# Substitutions in an antibody Fv against a bacterial lipoyl-binding domain

The target was a bacterial lipoyl-binding domain-containing protein, possibly just one domain of it. Its site spanned strands and loops, with hydrophobic side chains lying among lysines and glutamates.

Target sequence: MSTELISEVTGTVWKILVQVGAGVTPDEPVLIVESMKMEIPVMSEEEGVLLALDVKEGDAVEDGQVVGQVGKRNG

Starting Fv: VH: QVQLVQSGAEVKKPGASVKVSCKASGYTSTSFSMEWVRQAPRQGLEWMGEIFTQIGYTRLNQKFKDRVTMTRDTSTSTVYMELSSLRSEDTAVYYCARRGLFIDGKYWGQGTLVTVSS VL: DIVMTQTPLSLSVTPGQPASISCRSSQSLLSSNGNTNLYWYLHKPGQPPQLLIYEVSNRFSGVPDRFSGSGSGTDFTLKISRVEAEDVGVYYCMQDSYFPPTFGGGTKVEIK

Co-folded model of the target and the binder:
């Protein structure tokens, strides 16, 4: 079971804070999008592991775009 | 033009705390991190941590995380780094540096000498 | 933490001659997202460090074109095509592909 990471804004990926395979929590951003001079964190709704990341720093993203996946650890 | 001005030099005794400030001016984007890097005498550069100033999120080098606090005051565009339980090996020049979206400005403060002596 | 190893520890260069500085990382700096966050800084005496090169090969604004960066994976190079007196200082590589960011030990460049 996995949960999508979604950008809620159109903007540019400024900083990726978590690498694939690392743990994520709902309290910490996975990456930050800059939109109109604002920092917009992309957060996981679930605790888990970052399974996939579909963007890199500097990429443009659109409102509603899936940028990655979070799931449970195997084991 | 971006300018980072740090607070002045400090002399502290072992076990005390120091709080270094870094005030930013001349920057129109709010999307940046403020990083802290230090250099002890005759040593290389050491990354201590960063704060993403708009959202307040911090990431700290594990070496320091029990002794370092980073905060910001958005009304004055100032970031603070506080290092507690000072030891003689914490004697160093402490630099703030900022990174905005892309590398549109990686700017450094003038440095703050912190001397820890008995 | 990723260890960054610079060679040589120091260089003494005749003005106008090239210089080359190597930086090697203990693991590949190609991150899972496709970025290679390898930076070069110059720390001149009496000044704060200054950024020269970001993401392996991109010159920061205002940096002369005699500076160039190259490399991939674990092996990176900074080249100065013609060293000038103003280039004296300690050069550091730094990685920010994996937390925490780490610096190399530095390479001192002097004019002989």
């Amino acid at each position: 079971m996995s949960t999508e990471l979604i950008s809620e804004v159109t903007g540019t990926v400024w900083k990726i804070l978590v690498q694939v395979g690392a743990g994520v929590t709902p309290d910490e951003p996975v990456l930050i999008v800059e939109s109109m001079k604002m920092e917009i964190p992309v957060m996981s709704e679930e605790e888990g592991v970052l399974l996939a990341l579909d963007v890199k720093e500097g990429d443009a993203v659109e409102d509603g775009q899936v940028v990655g996946q979070v799931g449970k650890r195997n084991g | 033009q971006v300018q980072l001005v740090q607070s002045g030099a400090e002399v502290k005794k072992p076990g005390a705390s120091v709080k270094v400030s870094c005030k930013a001016s001349g920057y129109t984007s709010t999307s940046f991190s403020m990083e802290w890097v230090r250099q002890a005498p005759r040593q290389g550069l050491e990354w201590m941590g960063e704060i993403f100033t708009q959202i307040g999120y911090t990431r700290l080098n594990q070496k320091f995380k029990d002794r370092v606090t980073m905060t910001r005051d958005t009304s004055t565009s100032t970031v603070y780094m506080e290092l507690s339980s000072l030891r003689s090996e914490d004697t160093a020049v402490y630099y703030c540096a900022r990174r905005g979206l892309f590398i549109d400005g990686k700017y450094w403060g003038q440095g703050t000498l912190v001397t820890v002596s008995s | 933490d990723i260890v960054m190893t610079q060679t040589p520890l120091s260089l003494s260069v005749t003005p106008g001659q090239p210089a080359s500085i190597s930086c090697r990382s203990s693991q590949s700096l190609l991150s899972s997202n496709g970025n290679t966050n390898l930076y070069w800084y110059l720390h001149k005496p009496g000044q704060p460090p200054q950024l020269l090169i970001y993401e392996v090969s991109n010159r920061f604004s205002g940096v002369p074109d005699r500076f160039s960066g190259s490399g991939s994976g674990t092996d990176f190079t900074l080249k100065i095509s013609r060293v000038e007196a103003e280039d004296v200082g300690v050069y550091y590589c730094m990685q920010d592909s994996y937390f925490p960011p780490t610096f190399g030990g530095g390479t001192k460049v002097e004019i002989k």

Numbering runs sequentially along each chain, without an antibody scheme. All structures and binding effects here were computed, so experiments might tell a different story.

At the start, the heavy chain covered target W14, L17 and I32 and reached E34 and E39. The light chain met target K15, Q19, K56 and E57. Each trial was built on the best design so far and compared with it.

## Trial 1: light-chain F to A at position 99

Replacing F with A weakened predicted binding, and F stayed. Neither residue made a steady target contact from this CDR-L3 position, so contacts did not explain the loss. The ring may have supported the antibody's own structure.

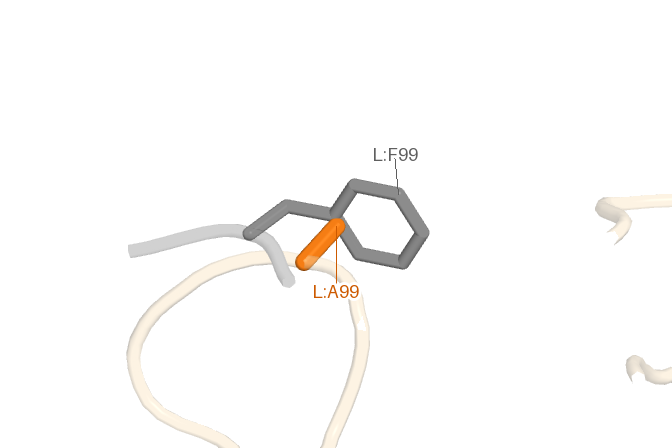
Light-chain F to A at position 99, with old side chains gray, new ones orange and target residues blue in close-ups, though none is near enough here. These views use one predicted model apiece and draw its polar contacts as dashes; some don't hold up in repeat predictions, and the text doesn't count them.

## Trial 2: heavy-chain T to M at position 28 and L to Q at position 101, light-chain S to G at position 97

Together these substitutions were predicted to be neutral and were not kept. Heavy-chain Q101 still lay against target W14, but traded the leucine's packing on T12 and E34 for a hydrogen bond to E34. Heavy-chain M28 lost a marginal contact with target K37. Light-chain G97 preserved the backbone hydrogen bond to target Q19, which needed no side chain.

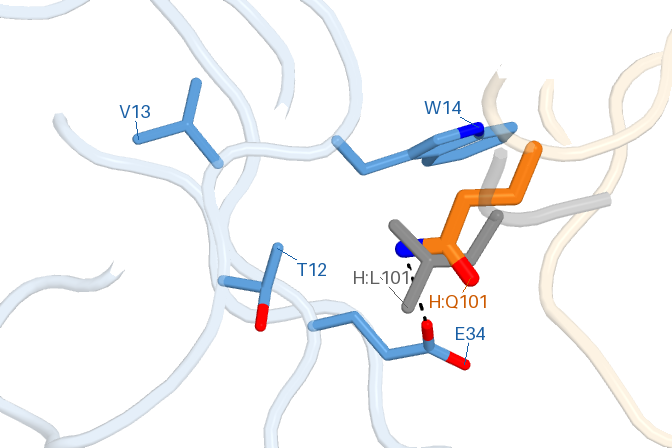
Heavy-chain L to Q at position 101, with target T12, V13, W14 and E34.

## Trial 3: light-chain G to R at position 34

Predicted affinity increased with R in place of G, and the substitution was carried forward. The CDR-L1 glycine had only grazed target K56. Arginine packed against target E57 and formed a salt bridge with it, apparently outweighing the nearby positive charge of K15. Light-chain N33 also gained hydrogen bonds to the target backbone at V55 and E57, while light-chain N35 let go of E57.

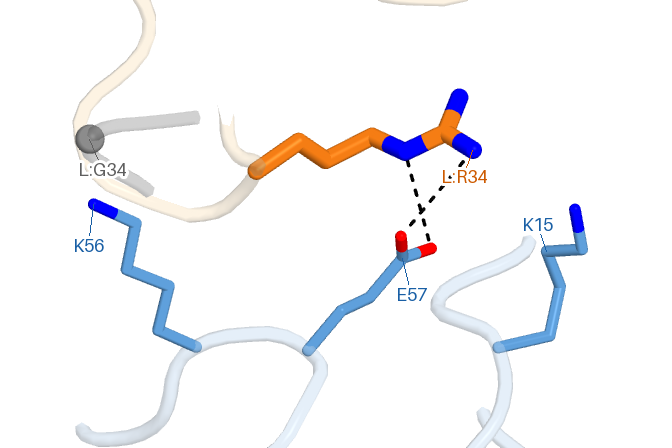
Light-chain G to R at position 34, overlaid on the new pose with target K15, K56 and E57.

## Trial 4: light-chain N to Y at position 35

Changing N to Y was predicted to be deleterious, so N remained. Asparagine had lightly brushed target K56, and tyrosine did little more at E57 and G58. These faint contacts offered no clear explanation, though the ring may have suited the loop poorly.

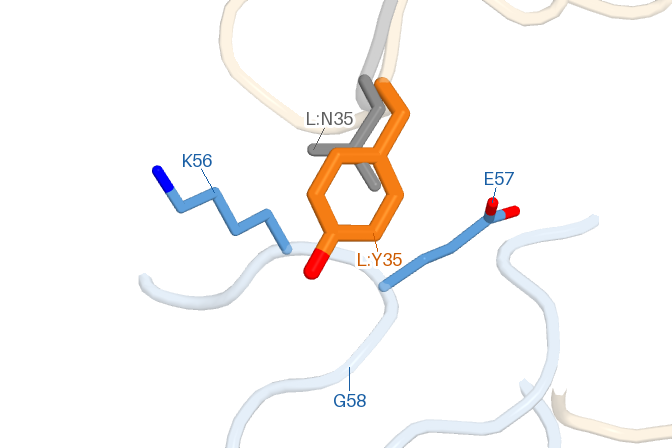
Light-chain N to Y at position 35, with target K56, E57 and G58.

## Trial 5: heavy-chain S to G at position 29

The S to G substitution lowered predicted affinity and was dropped. Both residues only skimmed target K37, but elsewhere heavy-chain I55 lost its packing on target I32. Glycine may have loosened CDR-H1 and indirectly disturbed the neighboring loop.

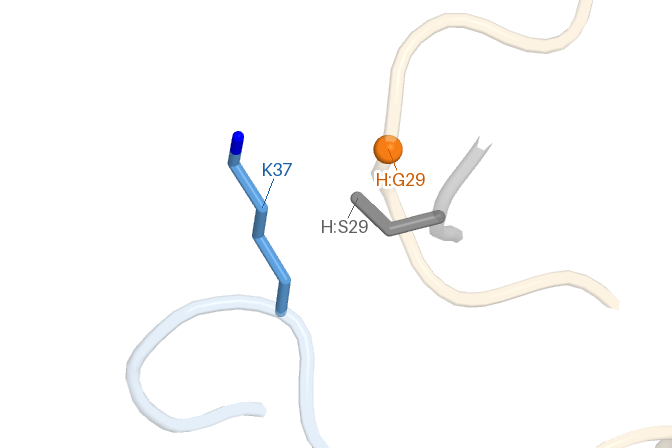
Heavy-chain S to G at position 29, with target K37.

## Trial 6: heavy-chain R to W at position 59 and G to Y at position 100, light-chain N to D at position 33

Predicted binding was far weaker with this combination, which was discarded. Previously, heavy-chain R59 had rested on target L17, heavy-chain G100 had grazed W14, and light-chain N33 had contacted L53, V55 and E57. The variant could not be placed reliably, leaving its contacts unknown. Crowding by the rings, or repulsion between the aspartate and target E57, was plausible, but no single substitution could be blamed.

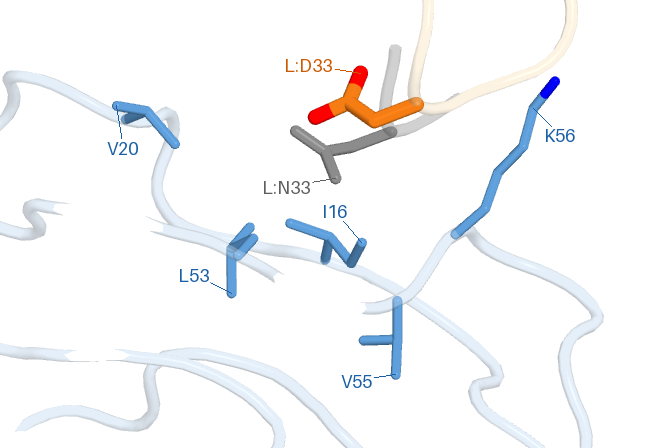
Light-chain N to D at position 33, overlaid on the earlier pose with target I16, V20, L53, V55 and K56.

## Trial 7: heavy-chain R to F at position 59

On its own, R to F sharply decreased predicted affinity, and R was retained. Phenylalanine might seem a good match for target L17, especially as it removed a positive charge near K15, yet no dependable pose emerged. With tryptophan also present in the previous loss, the inference was that aromatic rings fitted here less well than a flexible, polar-tipped arginine.

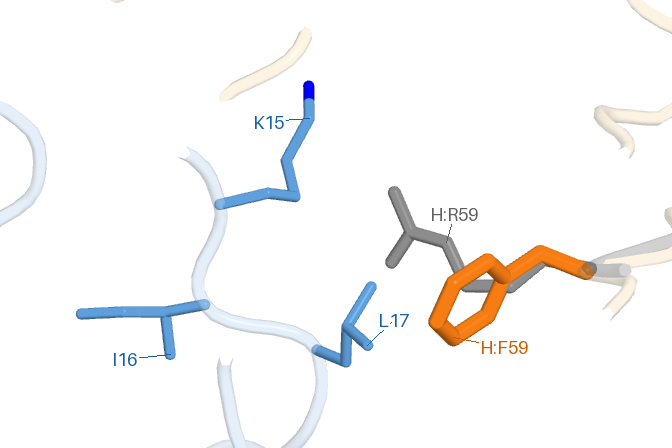
Heavy-chain R to F at position 59, overlaid on the earlier pose with target K15, I16 and L17.

## Trial 8: heavy-chain F to Y at position 32

Swapping F for Y left predicted binding about the same, and it was not adopted. Phenylalanine had hydrogen-bonded to target E39 through its backbone, whereas tyrosine packed on K37 and bonded to that residue's backbone. The pose shifted: heavy-chain S31 and S33 gained backbone hydrogen bonds to target E39, while heavy-chain F52 left W14 and K15. Gains and losses seemed to cancel.

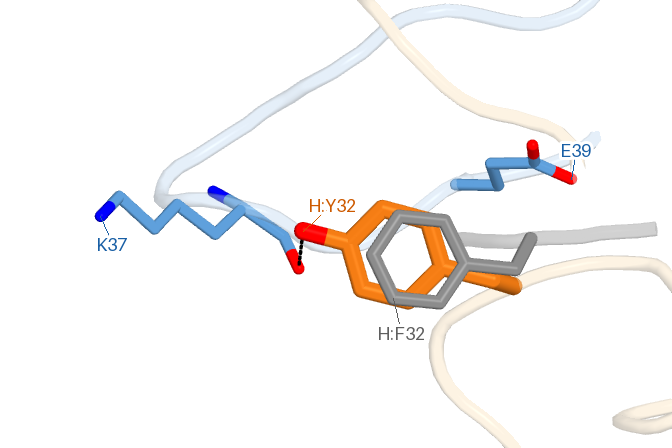
Heavy-chain F to Y at position 32, overlaid on the new pose with target K37 and E39.

## Trial 9: heavy-chain F to H at position 32 and L to G at position 101, light-chain N to H at position 37

This set was predicted to stabilize the complex, and all three substitutions were carried forward. Where light-chain N37 had scarcely reached target E57, histidine hydrogen-bonded to it and packed against both K15 and E57. Heavy-chain H32 bonded to the target K37 backbone and lay against E39. Heavy-chain G101 gave up the leucine's packing on target T12, W14 and E34.

The pose shifted, bringing heavy-chain S31 onto target M38 and both S31 and S33 into backbone hydrogen bonds with E39. Similar changes had accompanied a neutral result in trial 8, so the light-chain histidine was a plausible contributor, but its share was not isolated.

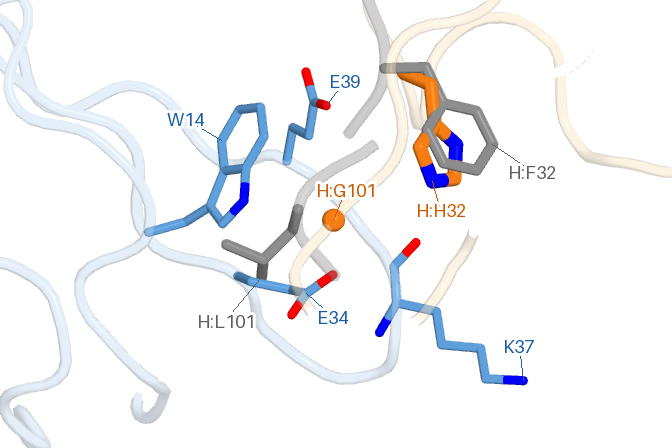
Heavy-chain L to G at position 101 and F to H at position 32, overlaid on the new pose with target W14, E34, K37 and E39.

## Trial 10: light-chain H to K at position 37

Going from H to K was predicted to be strongly deleterious, so H stayed. Lysine formed a salt bridge with target E57, and light-chain R34 regained its own, which had lapsed. However, the histidine's packing on target K15 and E57 vanished, as did the light-chain N35 backbone bond to E57. A compact polar ring apparently fitted beside target K15 better than another positive charge.

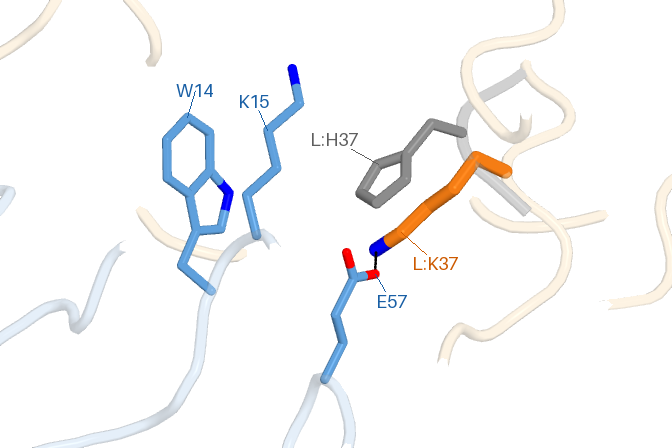
Light-chain H to K at position 37, with target W14, K15 and E57.

## Trial 11: heavy-chain G to M at position 100

Predicted affinity decreased when G became M, and the change was dropped. Glycine had sat at the fringe of target W14 and E39, while methionine found no lasting partner. Heavy-chain S31 lost its backbone bond to target E39, and heavy-chain F52 and F102 lost packing on P29 and V13, respectively. The added bulk may have displaced CDR-H3.

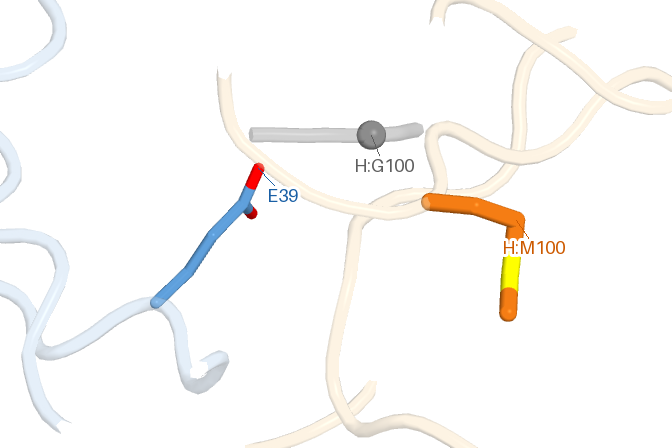
Heavy-chain G to M at position 100, with target E39.

## Trial 12: heavy-chain H to Y at position 32, G to R at position 101 and F to D at position 102

These substitutions left predicted affinity essentially unchanged and were not kept. Heavy-chain R101 added packing on target W14 and a salt bridge to E34, while heavy-chain D102 surrendered the phenylalanine's packing across T12, V13, W14 and E34. Heavy-chain Y32 kept the bond to the target K37 backbone but left E39. Arginine may have compensated for the missing phenylalanine.

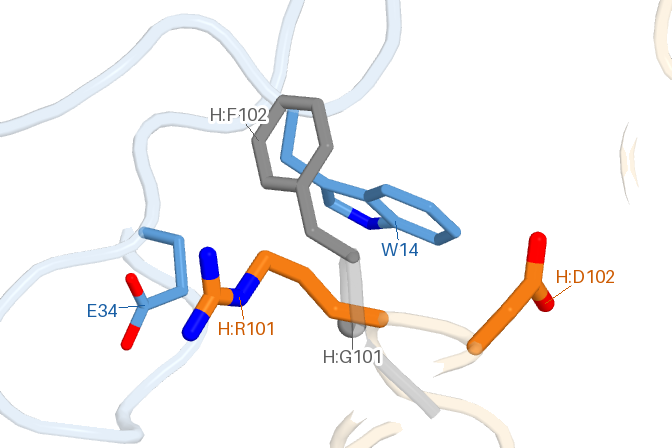
Heavy-chain F to D at position 102 and G to R at position 101, overlaid on the new pose with target W14 and E34.

## Trial 13: light-chain N to Y at position 33

The N to Y substitution was predicted to be neutral, and N remained. Packing moved from target I16 and K56 to V20 and L53, while the backbone-to-backbone hydrogen bond with E57 survived. That bond may have mattered more than where the side chain rested.

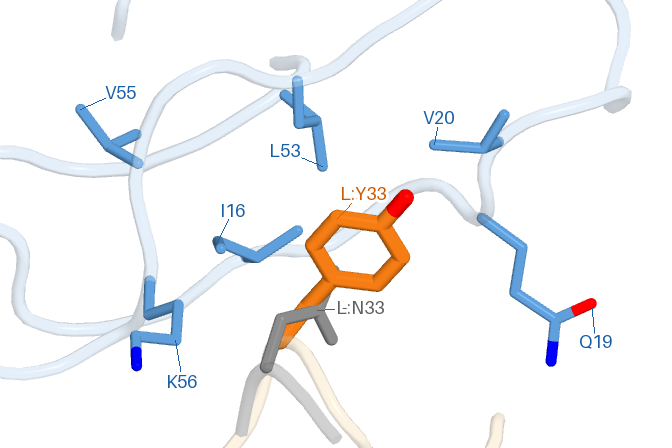
Light-chain N to Y at position 33, with target I16, Q19, V20, L53, V55 and K56.

## Trial 14: light-chain R to G at position 34

Reverting R to G made predicted binding much weaker, so R was retained. Arginine had been lying against target I16, Q19 and E57, and glycine replaced none of this. Light-chain N33 also lost its backbone-to-backbone bond with target E57, although it made other contacts there. Since the arginine had no salt bridge at this stage, its value probably included packing and positioning CDR-L1.

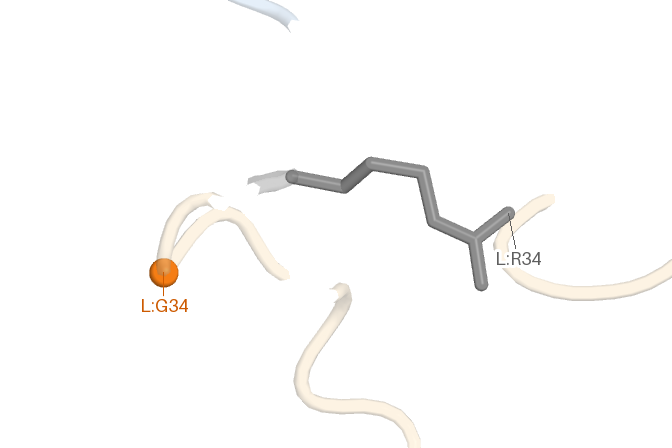
Light-chain R to G at position 34, overlaid on the new pose with no target residue near enough to draw.

## Trial 15: light-chain D to W at position 96

Replacing D with W was predicted to destabilize the complex greatly, and it was discarded. Tryptophan kept the backbone hydrogen bond to target K15 but exchanged the salt bridge for packing. That lysine lay among the antibody's own arginines, which likely made a negative partner especially valuable.

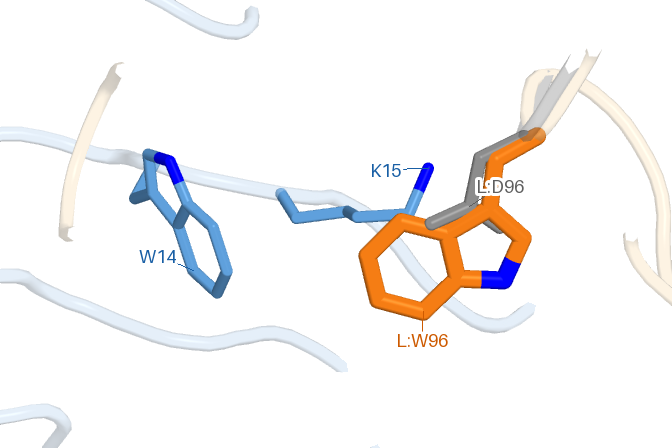
Light-chain D to W at position 96, with target W14 and K15.

## Trial 16: heavy-chain G to P at position 101

Predicted binding grew stronger with P in place of G, giving a new best design so far. Contacts did not account for it. Glycine had grazed target W14 and E34, proline made no steady contact, and heavy-chain H32 and F102 both lost interactions. Because proline restricts the backbone, it may have held CDR-H3 in a suitable shape.

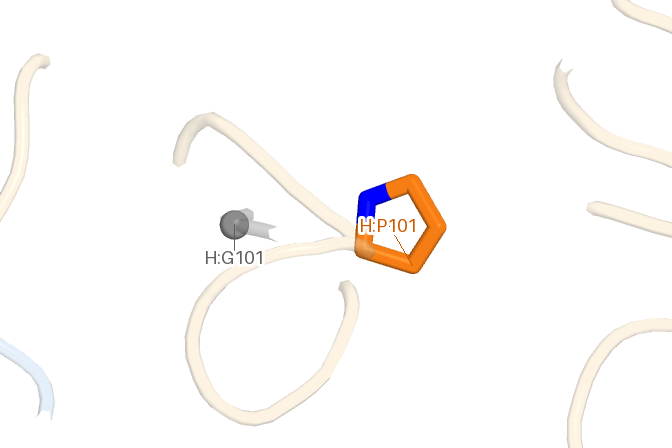
Heavy-chain G to P at position 101, overlaid on the new pose with no target residue near enough to draw.

## Trial 17: heavy-chain H to N at position 32

Changing H to N caused a large decrease in predicted affinity, and H stayed. Histidine had only brushed target K37 and E39, and asparagine brushed E39 alone. Although heavy-chain P101 gained packing, target E39 lost its backbone bond with heavy-chain S31 and its salt bridge with heavy-chain R99. Since F, Y and H had all been tolerated, a ring here may have braced the surrounding loops.

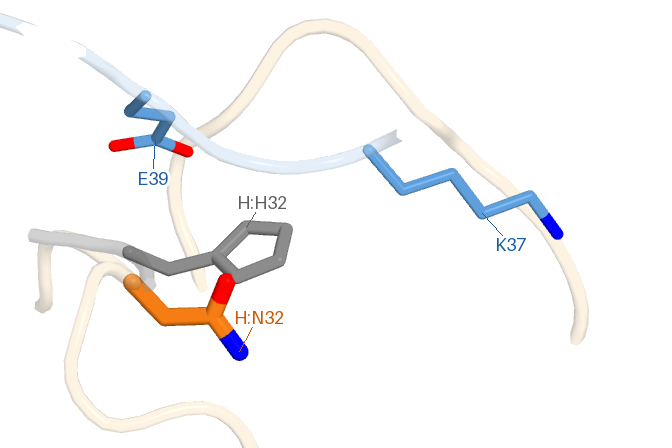
Heavy-chain H to N at position 32, with target K37 and E39.

## The final design and what the predictions favored

The overall best came from trial 16, with predicted binding far stronger than at the start. It carried heavy-chain F to H at position 32 and L to P at position 101, plus light-chain G to R at position 34 and N to H at position 37.

Final Fv: VH: QVQLVQSGAEVKKPGASVKVSCKASGYTSTSHSMEWVRQAPRQGLEWMGEIFTQIGYTRLNQKFKDRVTMTRDTSTSTVYMELSSLRSEDTAVYYCARRGPFIDGKYWGQGTLVTVSS VL: DIVMTQTPLSLSVTPGQPASISCRSSQSLLSSNRNTHLYWYLHKPGQPPQLLIYEVSNRFSGVPDRFSGSGSGTDFTLKISRVEAEDVGVYYCMQDSYFPPTFGGGTKVEIK

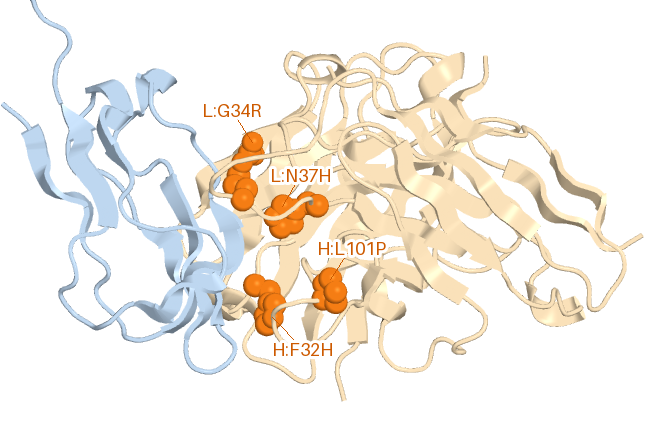
The whole final complex, with the target pale blue, the binder pale orange and side chains that differ from the start as orange spheres.

On the light chain, the predictions favored an acidic D96 facing target K15, a long R34 lying across I16, Q19 and E57, and a compact H37 hydrogen-bonding to E57. The backbones of light-chain N33 and N35 also held target E57.

On the heavy chain, F52, I55 and Y57 supplied hydrophobic and aromatic packing around target P29, R59 rested on L17, and F102 on W14. Heavy-chain S31, S33 and R99 held target E39 through hydrogen bonds and a salt bridge. Behind these contacts, the predictions favored a ring at heavy-chain position 32, glycine at 100 and proline at 101.

They disfavored an aromatic at heavy-chain 59, bulk at heavy-chain 100, lysine at light-chain 37, and the loss of light-chain R34 or D96. They also favored keeping heavy-chain S29 and light-chain N35 and F99, a reminder that a residue with little target contact was not necessarily free to change.